# Editing a minibinder against a Hymenobacter fibronectin type III domain-containing protein

The target was a fibronectin type III domain-containing protein from Hymenobacter, possibly a single domain of it.

Target sequence: MGEPVPTEMSRTGFTVSFTTQNPGDTKVEYGKTSALGTVVANATQTTKHNIALTDLQPGTVYYVKVSSTNAVGRSESAAVPMITDTKKRATSRTRTAEDAE

Starting binder: SDEEIEEELLRRMREVVDDLKAGNPSVKARNRSFFWSVLQSEDGREIFARALLRVLREHGVTLDELEAYLLSASGESALHDMWSFLKNLAED

Predicted structure:
């Protein structure tokens, strides 16, 4: 099983992508703590897995765990942190001045 | 928030240093997705650099050394080079 990676990151979401050697379903567990708490799944049997996580808070660390199950067995990752993009300030000039102080 | 991301980066970077000193390569793989996630963000790259500089200063690395390292790197290569740099700091 390949390492899960984020793609298509935005302030409110990202796509979790991973690969498996054999076709299986797709399951992504995530949350703001290591307890996770939210599950998104797709029953389609595939070796290339992608699930978009949406409606997330900006600039936030989410812990993500992936798995794939077929008739033979189950593969799963450890939970790993990923982020949503940070909130873009209205003026970067103002933020820079504040940092300098 | 930026502060939340920075604190997680500091925690993970300090773990990398500790584990490299202990000879534990699995920590490197465990943190790769997180560091890559942060580096995808324009603001995240700034936060990443700030956290890395802080950890390197804790181990006595100069800003000039880090700047030279960063200027030589790109994308995934930059992440790999950062792992190598942290590993060298862990060797006393």
């Amino acid at each position: 099983m390949g390492e899960p990676v984020p793609t298509e990151m935005s302030r409110t979401g990202f796509t979790v992508s991973f690969t498996t050697q054999n076709p299986g379903d797709t399951k992504v567990e995530y949350g703001k703590t290591s307890a996770l708490g939210t599950v998104v799944a797709n029953a389609t049997q595939t070796t290339k897995h992608n699930i978009a996580l949406t409606d997330l808070q900006p600039g936030t660390v989410y812990y993500v765990k992936v798995s794939s199950t077929n008739a033979v067995g189950r593969s799963e990752s450890a939970a790993v942190p990923m982020i949503t993009d940070t909130k873009k300030r209205a003026t970067s000039r103002t933020r820079t001045a504040e940092d300098a102080e | 928030s930026d502060e939340e991301i920075e604190e997680e980066l500091l925690r993970r970077m300090r773990e990398v240093v500790d584990d490299l000193k202990a000879g534990n390569p699995s920590v490197k793989a465990r943190n790769r997705s997180f560091f890559w996630s942060v580096l995808q963000s324009e603001d995240g790259r700034e936060i990443f650099a700030r956290a890395l500089l802080r950890v390197l200063r804790e181990h006595g690395v100069t800003l000039d050394e880090l700047e030279a390292y960063l200027l030589s790197a790109s994308g995934e290569s930059a992440l790999h080079d950062m792992w190598s740099f942290l590993k060298n700091l862990a060797e006393d």

All structures and binding effects described here were predicted by computation, and none was measured.

## 1. E4M+I5S+A29K

In the starting binder, the first baseline, E4 rested on target V61, I5 on target G59 and I83, and A29 grazed target E3. The edits brought a large predicted loss. No reliable pose emerged, perhaps because polar serine could not replace isoleucine's hydrophobic packing.

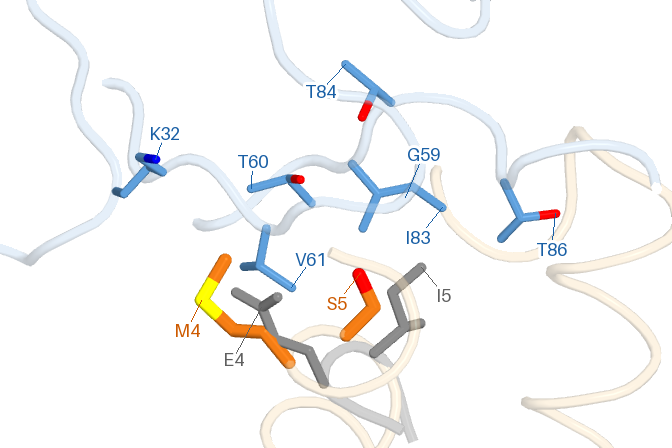
I5S and E4M overlaid on the earlier pose, with old side chains gray, new ones orange, and target residues including G59, V61 and I83 blue. In every panel, a dashed line is a polar contact in that particular model; the text counts only contacts that most of the models share.

## 2. R30L+D43A

Binder R30 brushed target V80, and binder D43 hydrogen-bonded to target T86. The pair was predicted to be harmless, and the baseline stayed. The leucine packed against target A78 and V80, possibly offsetting the bond that alanine gave up.

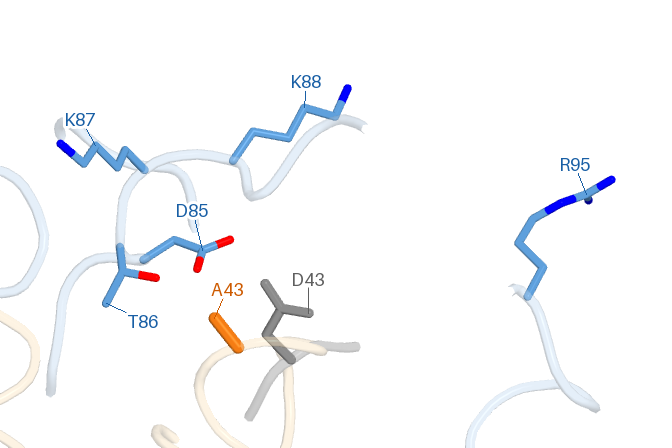
D43A beside target D85, T86 and K88.

## 3. I5V+F34L+H59Q

Binder I5 and F34 both lay against target I83, also reaching target G59 and P81 respectively; binder H59 had no lasting contact. The modelled interaction became much weaker, with no dependable pose. Shrinking two side chains on the same hydrophobic patch may have left it poorly covered.

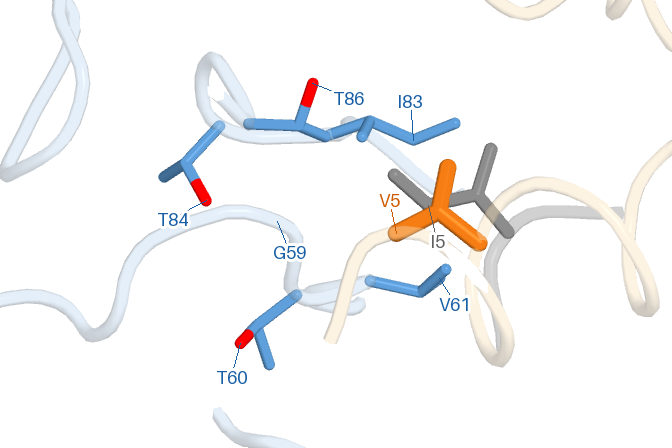
I5V near target G59, V61 and I83.

## 4. W36R+Q40S+K87R

In binder helix 2, W36 covered target P6 and Q40 met target M9, while binder K87 made no steady contact. This design was computed to be unfavorable. Its placement was uncertain, but losing an aromatic ring against proline was a plausible cost.

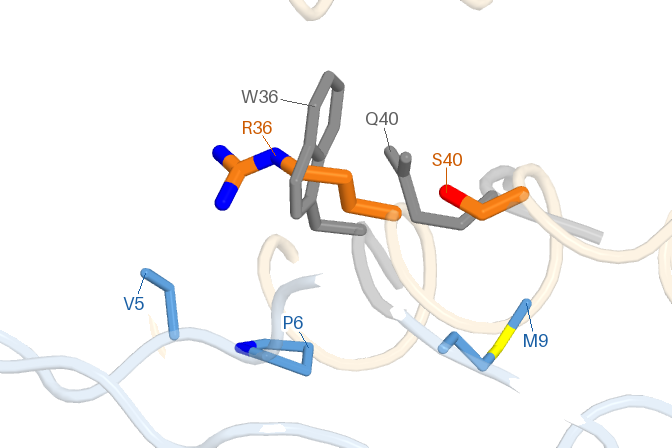
Q40S and W36R overlaid on the earlier pose, with target V5, P6 and M9.

## 5. A29P+S41G+G44N

Binder A29 grazed target E3, the binder's loop residue S41 hydrogen-bonded to target D85, and G44 in binder helix 3 had no stable contact. A large predicted gain made this the baseline.

The new N44 hydrogen-bonded to the backbone of target T84 and T86, packed against target D85, and bonded to it through its own backbone. Binder G41 only skimmed the target, and P29 held no contact. The pose shifted: binder D2 gained a hydrogen bond to target T86 and a salt bridge to target R89, while helix 1 let go of target G59 and V61. Asparagine's amide, both donor and acceptor, probably suited the exposed backbone, and glycine may have let the loop adjust, though no edit was isolated.

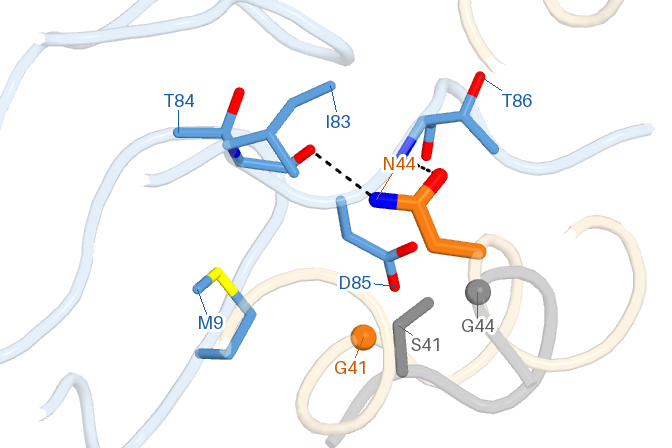
G44N and S41G with target M9, T84, D85 and T86.

## 6. I5F+S33I+S37M

Binder I5 touched target I83. Binder S33 and S37 sat against target V80 and M82 and hydrogen-bonded to the backbone of target P81 and I83, respectively. The edits were predicted to be very harmful, leaving no credible pose. The larger side chains lacked the serine hydroxyls and probably crowded the target strand.

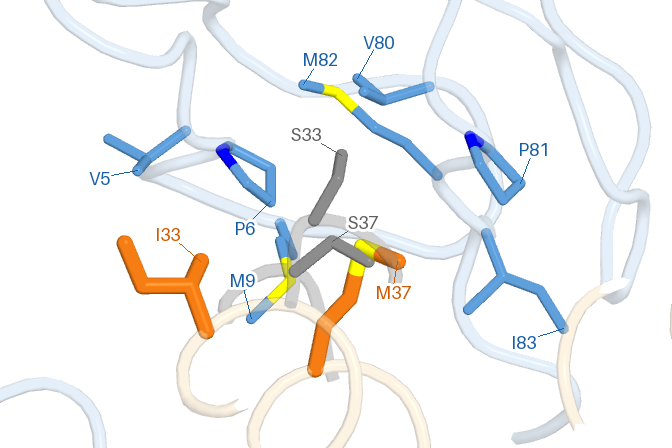
S37M and S33I along target V80, P81, M82 and I83.

## 7. S33A+S37D

These edits replaced the same two serines, which bonded to the backbone of target P81 and I83. The predicted loss was large, and the binder could not be placed reliably. Neither alanine nor charged aspartate can donate a side-chain hydrogen bond, which suggested that the hydroxyls mattered as well as size.

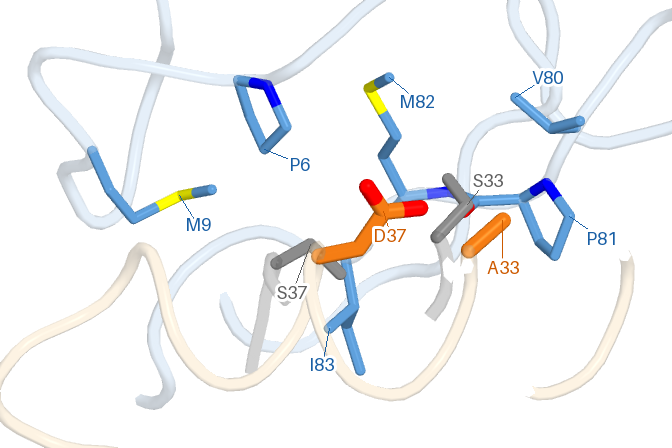
S37D and S33A overlaid on the earlier pose, with target V80 through I83.

## 8. E4R+I5V

In the baseline, binder E4 had no steady partner and I5 leaned on target I83. The modelled interaction got stronger, and both edits were carried forward.

Valine reached target G59 as well as I83, arginine brushed target G59 and T60, and binder E8 regained target V61. A smaller branched residue may have let helix 1 settle closer. Unlike in design 3, I5V here accompanied an intact binder F34 and the shifted pose.

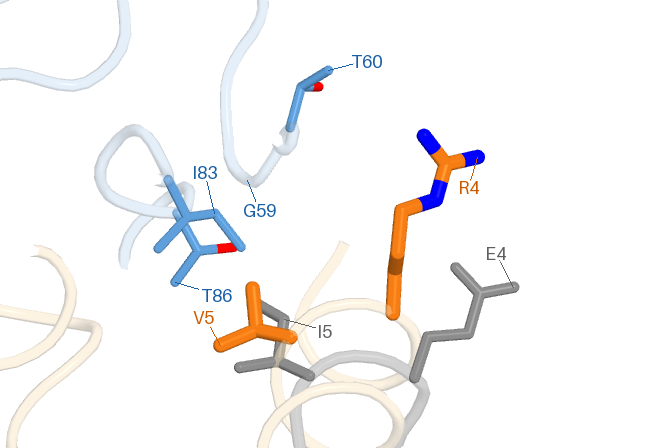
I5V and E4R with target G59, T60 and I83.

## 9. R12M+I47H

Binder R12 lay against target P81, and binder I47 lightly touched target T86. The result was computed to be strongly unfavorable. Methionine scarcely reached the proline, histidine held no contact, and binder D2 lost its bond to target T86. Helices 1 and 3 may both have become less well seated.

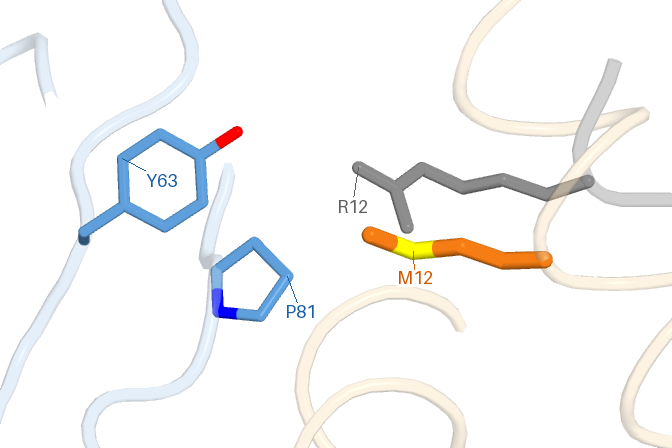
R12M beside target Y63 and P81.

## 10. V5S+D43E

Binder V5 covered target G59 and I83. Binder D43 formed a salt bridge with target R11 and contacted target D85, T86 and K88, despite sharing D85's charge. A predicted loss followed.

Serine made only glancing contact, while glutamate lost the salt bridge and a bond to the backbone of target K88. Reduced hydrophobic packing, the longer acid's geometry, or both could have been responsible.

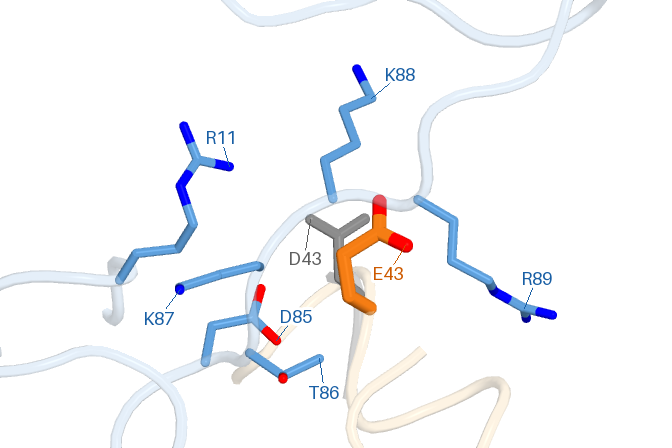
D43E with target R11, D85, T86 and K88.

## 11. F34L+D43N

Binder F34 spanned target P81 and I83, and binder D43 paired with target R11 near target D85. The combination was predicted to be harmful.

Leucine kept both partners and added target M82, but binder R30 left target P81. Asparagine removed the like-charge pairing and the salt bridge together. Losing the aromatic ring or that bridge may have outweighed the added contacts.

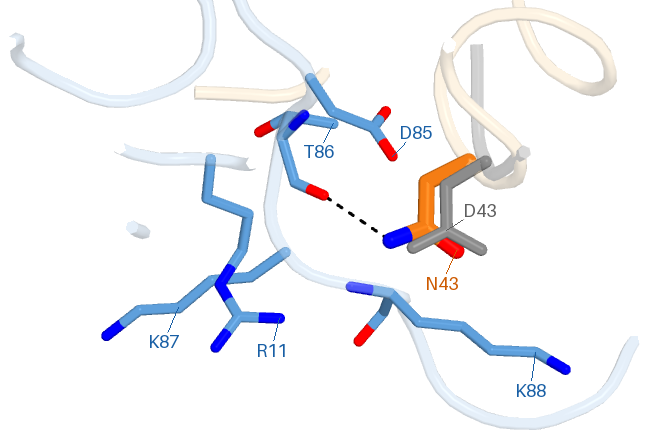
D43N among target R11, D85, T86 and K88.

## 12. F34M+E42Q

Binder F34 rested on target P81 and I83, while binder E42 bonded through its backbone to target D85. The modelled interaction weakened greatly. Both replacements kept those contacts and methionine added target V61, though binder N44 lost its bond to target T86. The contacts did not readily explain so large a drop.

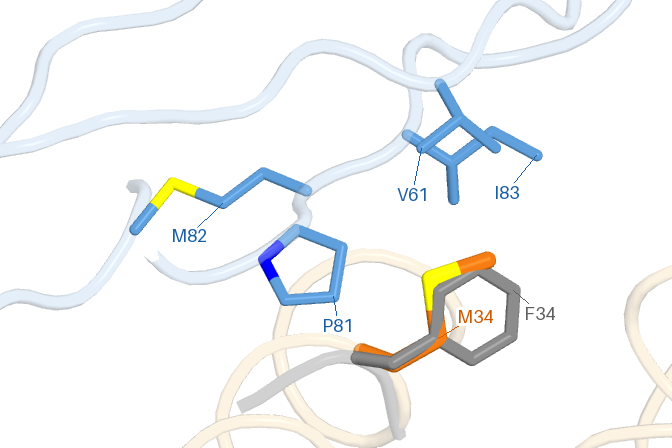
F34M with target V61, P81 and I83.

## 13. F34L+L52A

Binder F34 contacted target P81 and I83, whereas L52 in binder helix 3 had no steady target partner. This design gave a large predicted loss. The new leucine packed as in design 11, and alanine stayed off the target. The steeper loss might have reflected poorer packing within the binder without L52.

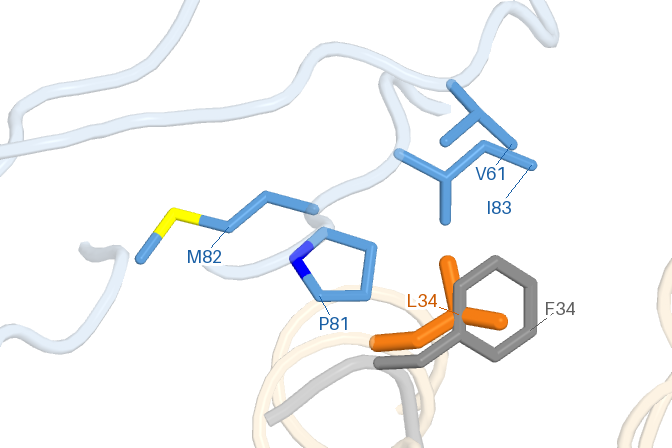
F34L against target P81, M82 and I83.

## 14. I47L+R50Q

Binder I47 grazed target T86, and binder R50 had no lasting contact. The edits were computed to be neutral and were not kept. Both positions remained peripheral, which probably explained the tolerance. Elsewhere, binder E46 gained a salt bridge to target R89, while binder F34 lost its packing against target P81.

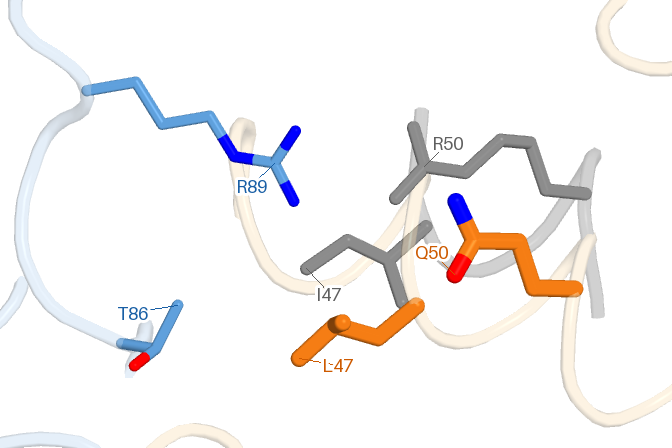
I47L and R50Q near target T86 and R89.

## 15. R30A+V38A

In binder helix 2, R30 packed against target P81 and V38 against target I83. The pair was computed to be favorable and became the baseline.

Binder A30 still met the proline, A38 only skimmed target I83, and binder E8 lost target V61. These contacts did not explain the gain, though smaller side chains may have eased the helix's fit against the strand.

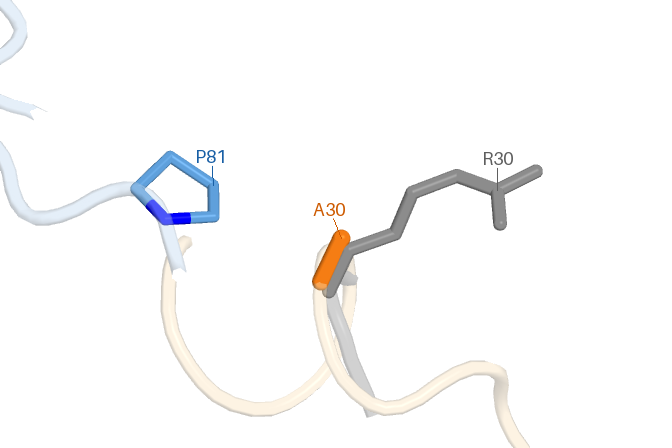
R30A beside target P81.

## 16. R32E+G41L+D43F

Binder R32 formed a salt bridge with target E3, G41 brushed target M9 and D85, and binder D43 contacted target D85 and K88. The edits were predicted to be very harmful, and no trustworthy pose remained. Charge reversal probably repelled target E3, while bulky hydrophobic residues may have fitted poorly beside the polar target loop.

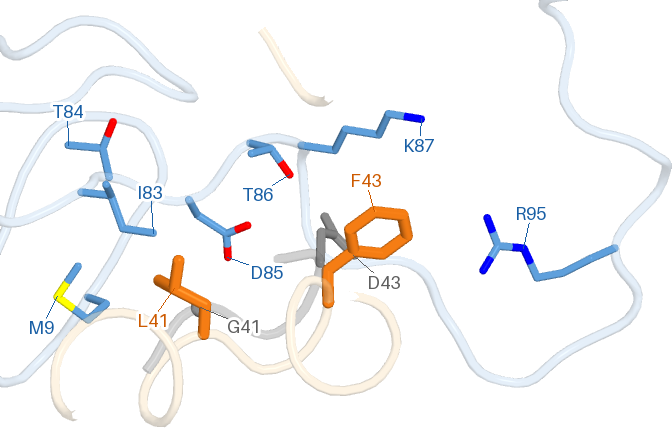
D43F and G41L with target M9, D85 and T86.

## 17. F34A+W36Y

Binder F34 covered target P81 and I83, also sharing a backbone hydrogen bond with the former; binder W36 lay on target V5 and P6. The modelled interaction got weaker. Tyrosine retained both partners while alanine hardly reached its own, making F34A the likelier cause.

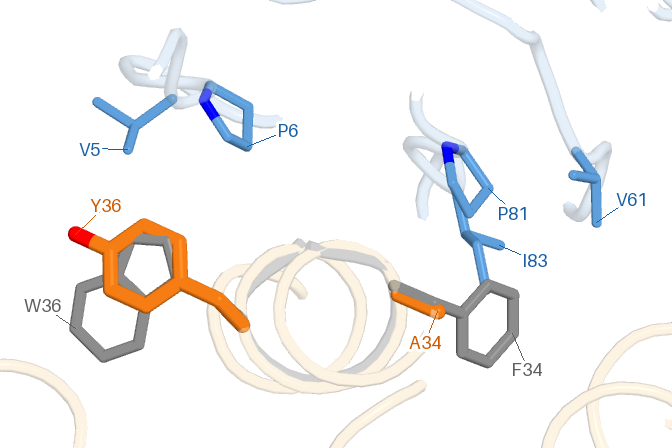
F34A and W36Y with target V5, P6, P81 and I83.

## 18. R32K+S37A

Binder R32 paired with target E3, and binder S37 touched target M82 and bonded to the backbone of target I83. The outcome was a predicted loss. Lysine, though still positive, lost the salt bridge, perhaps through shorter reach. Alanine kept the packing without the hydrogen bond, so either edit could have contributed.

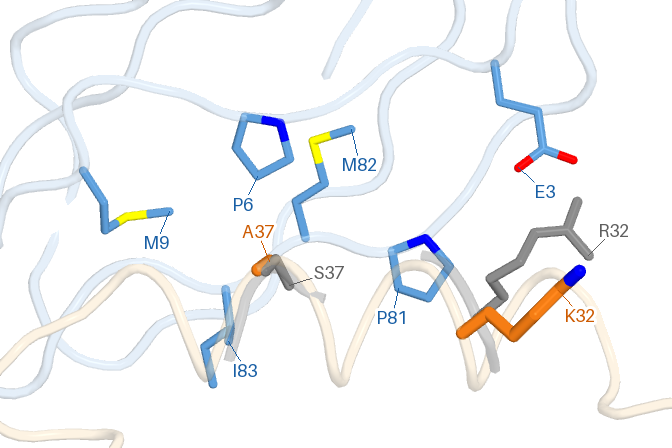
S37A and R32K with target E3, M82 and I83.

## What the predictions favored

Design 15 was the best overall, a large predicted gain over the start with a confidently modelled interface. It carried E4R+I5V+A29P+R30A+V38A+S41G+G44N.

Final binder: SDERVEEELLRRMREVVDDLKAGNPSVKPANRSFFWSALQGEDNREIFARALLRVLREHGVTLDELEAYLLSASGESALHDMWSFLKNLAED

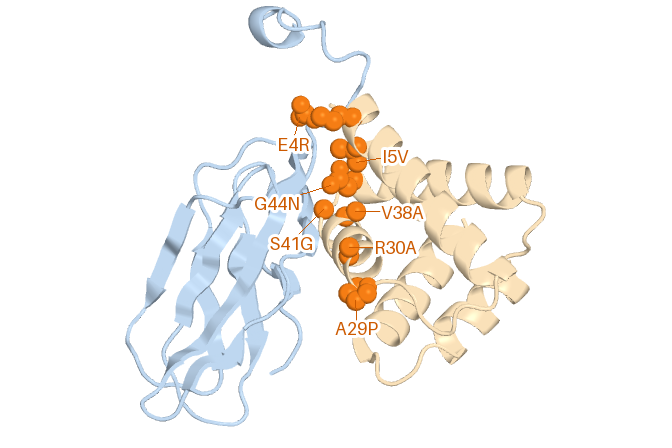
The final complex, with the target pale blue, the binder pale orange and side chains changed from the start as orange spheres.

Because edits always came in groups, preferences at single positions remained inferences. The predictions favored binder helix 2 lying along the target strand from V80 to I83, with serines at binder positions 33 and 37 bonding to its backbone and alanines accepted at 30 and 38. Hydrophobic cover came from binder F34 over target P81 and I83, a branched aliphatic residue at binder position 5 beside target G59 and I83, and an aromatic at binder position 36 over target V5 and P6.

Around this center, they favored polar partners: binder N44, following a glycine at 41, for the backbone of target T84 and T86; binder R32 for target E3; binder D2 for target T86; and binder R4, which finally hydrogen-bonded to target P58, G59 and T60.

The binder changes to avoid, judging by predicted losses, were replacing F34 or either bonding serine, putting serine or phenylalanine at position 5, giving up arginine at 32, and adding hydrophobic bulk at 41 and 43. Extra contacts alone did not ensure a stronger modelled interaction.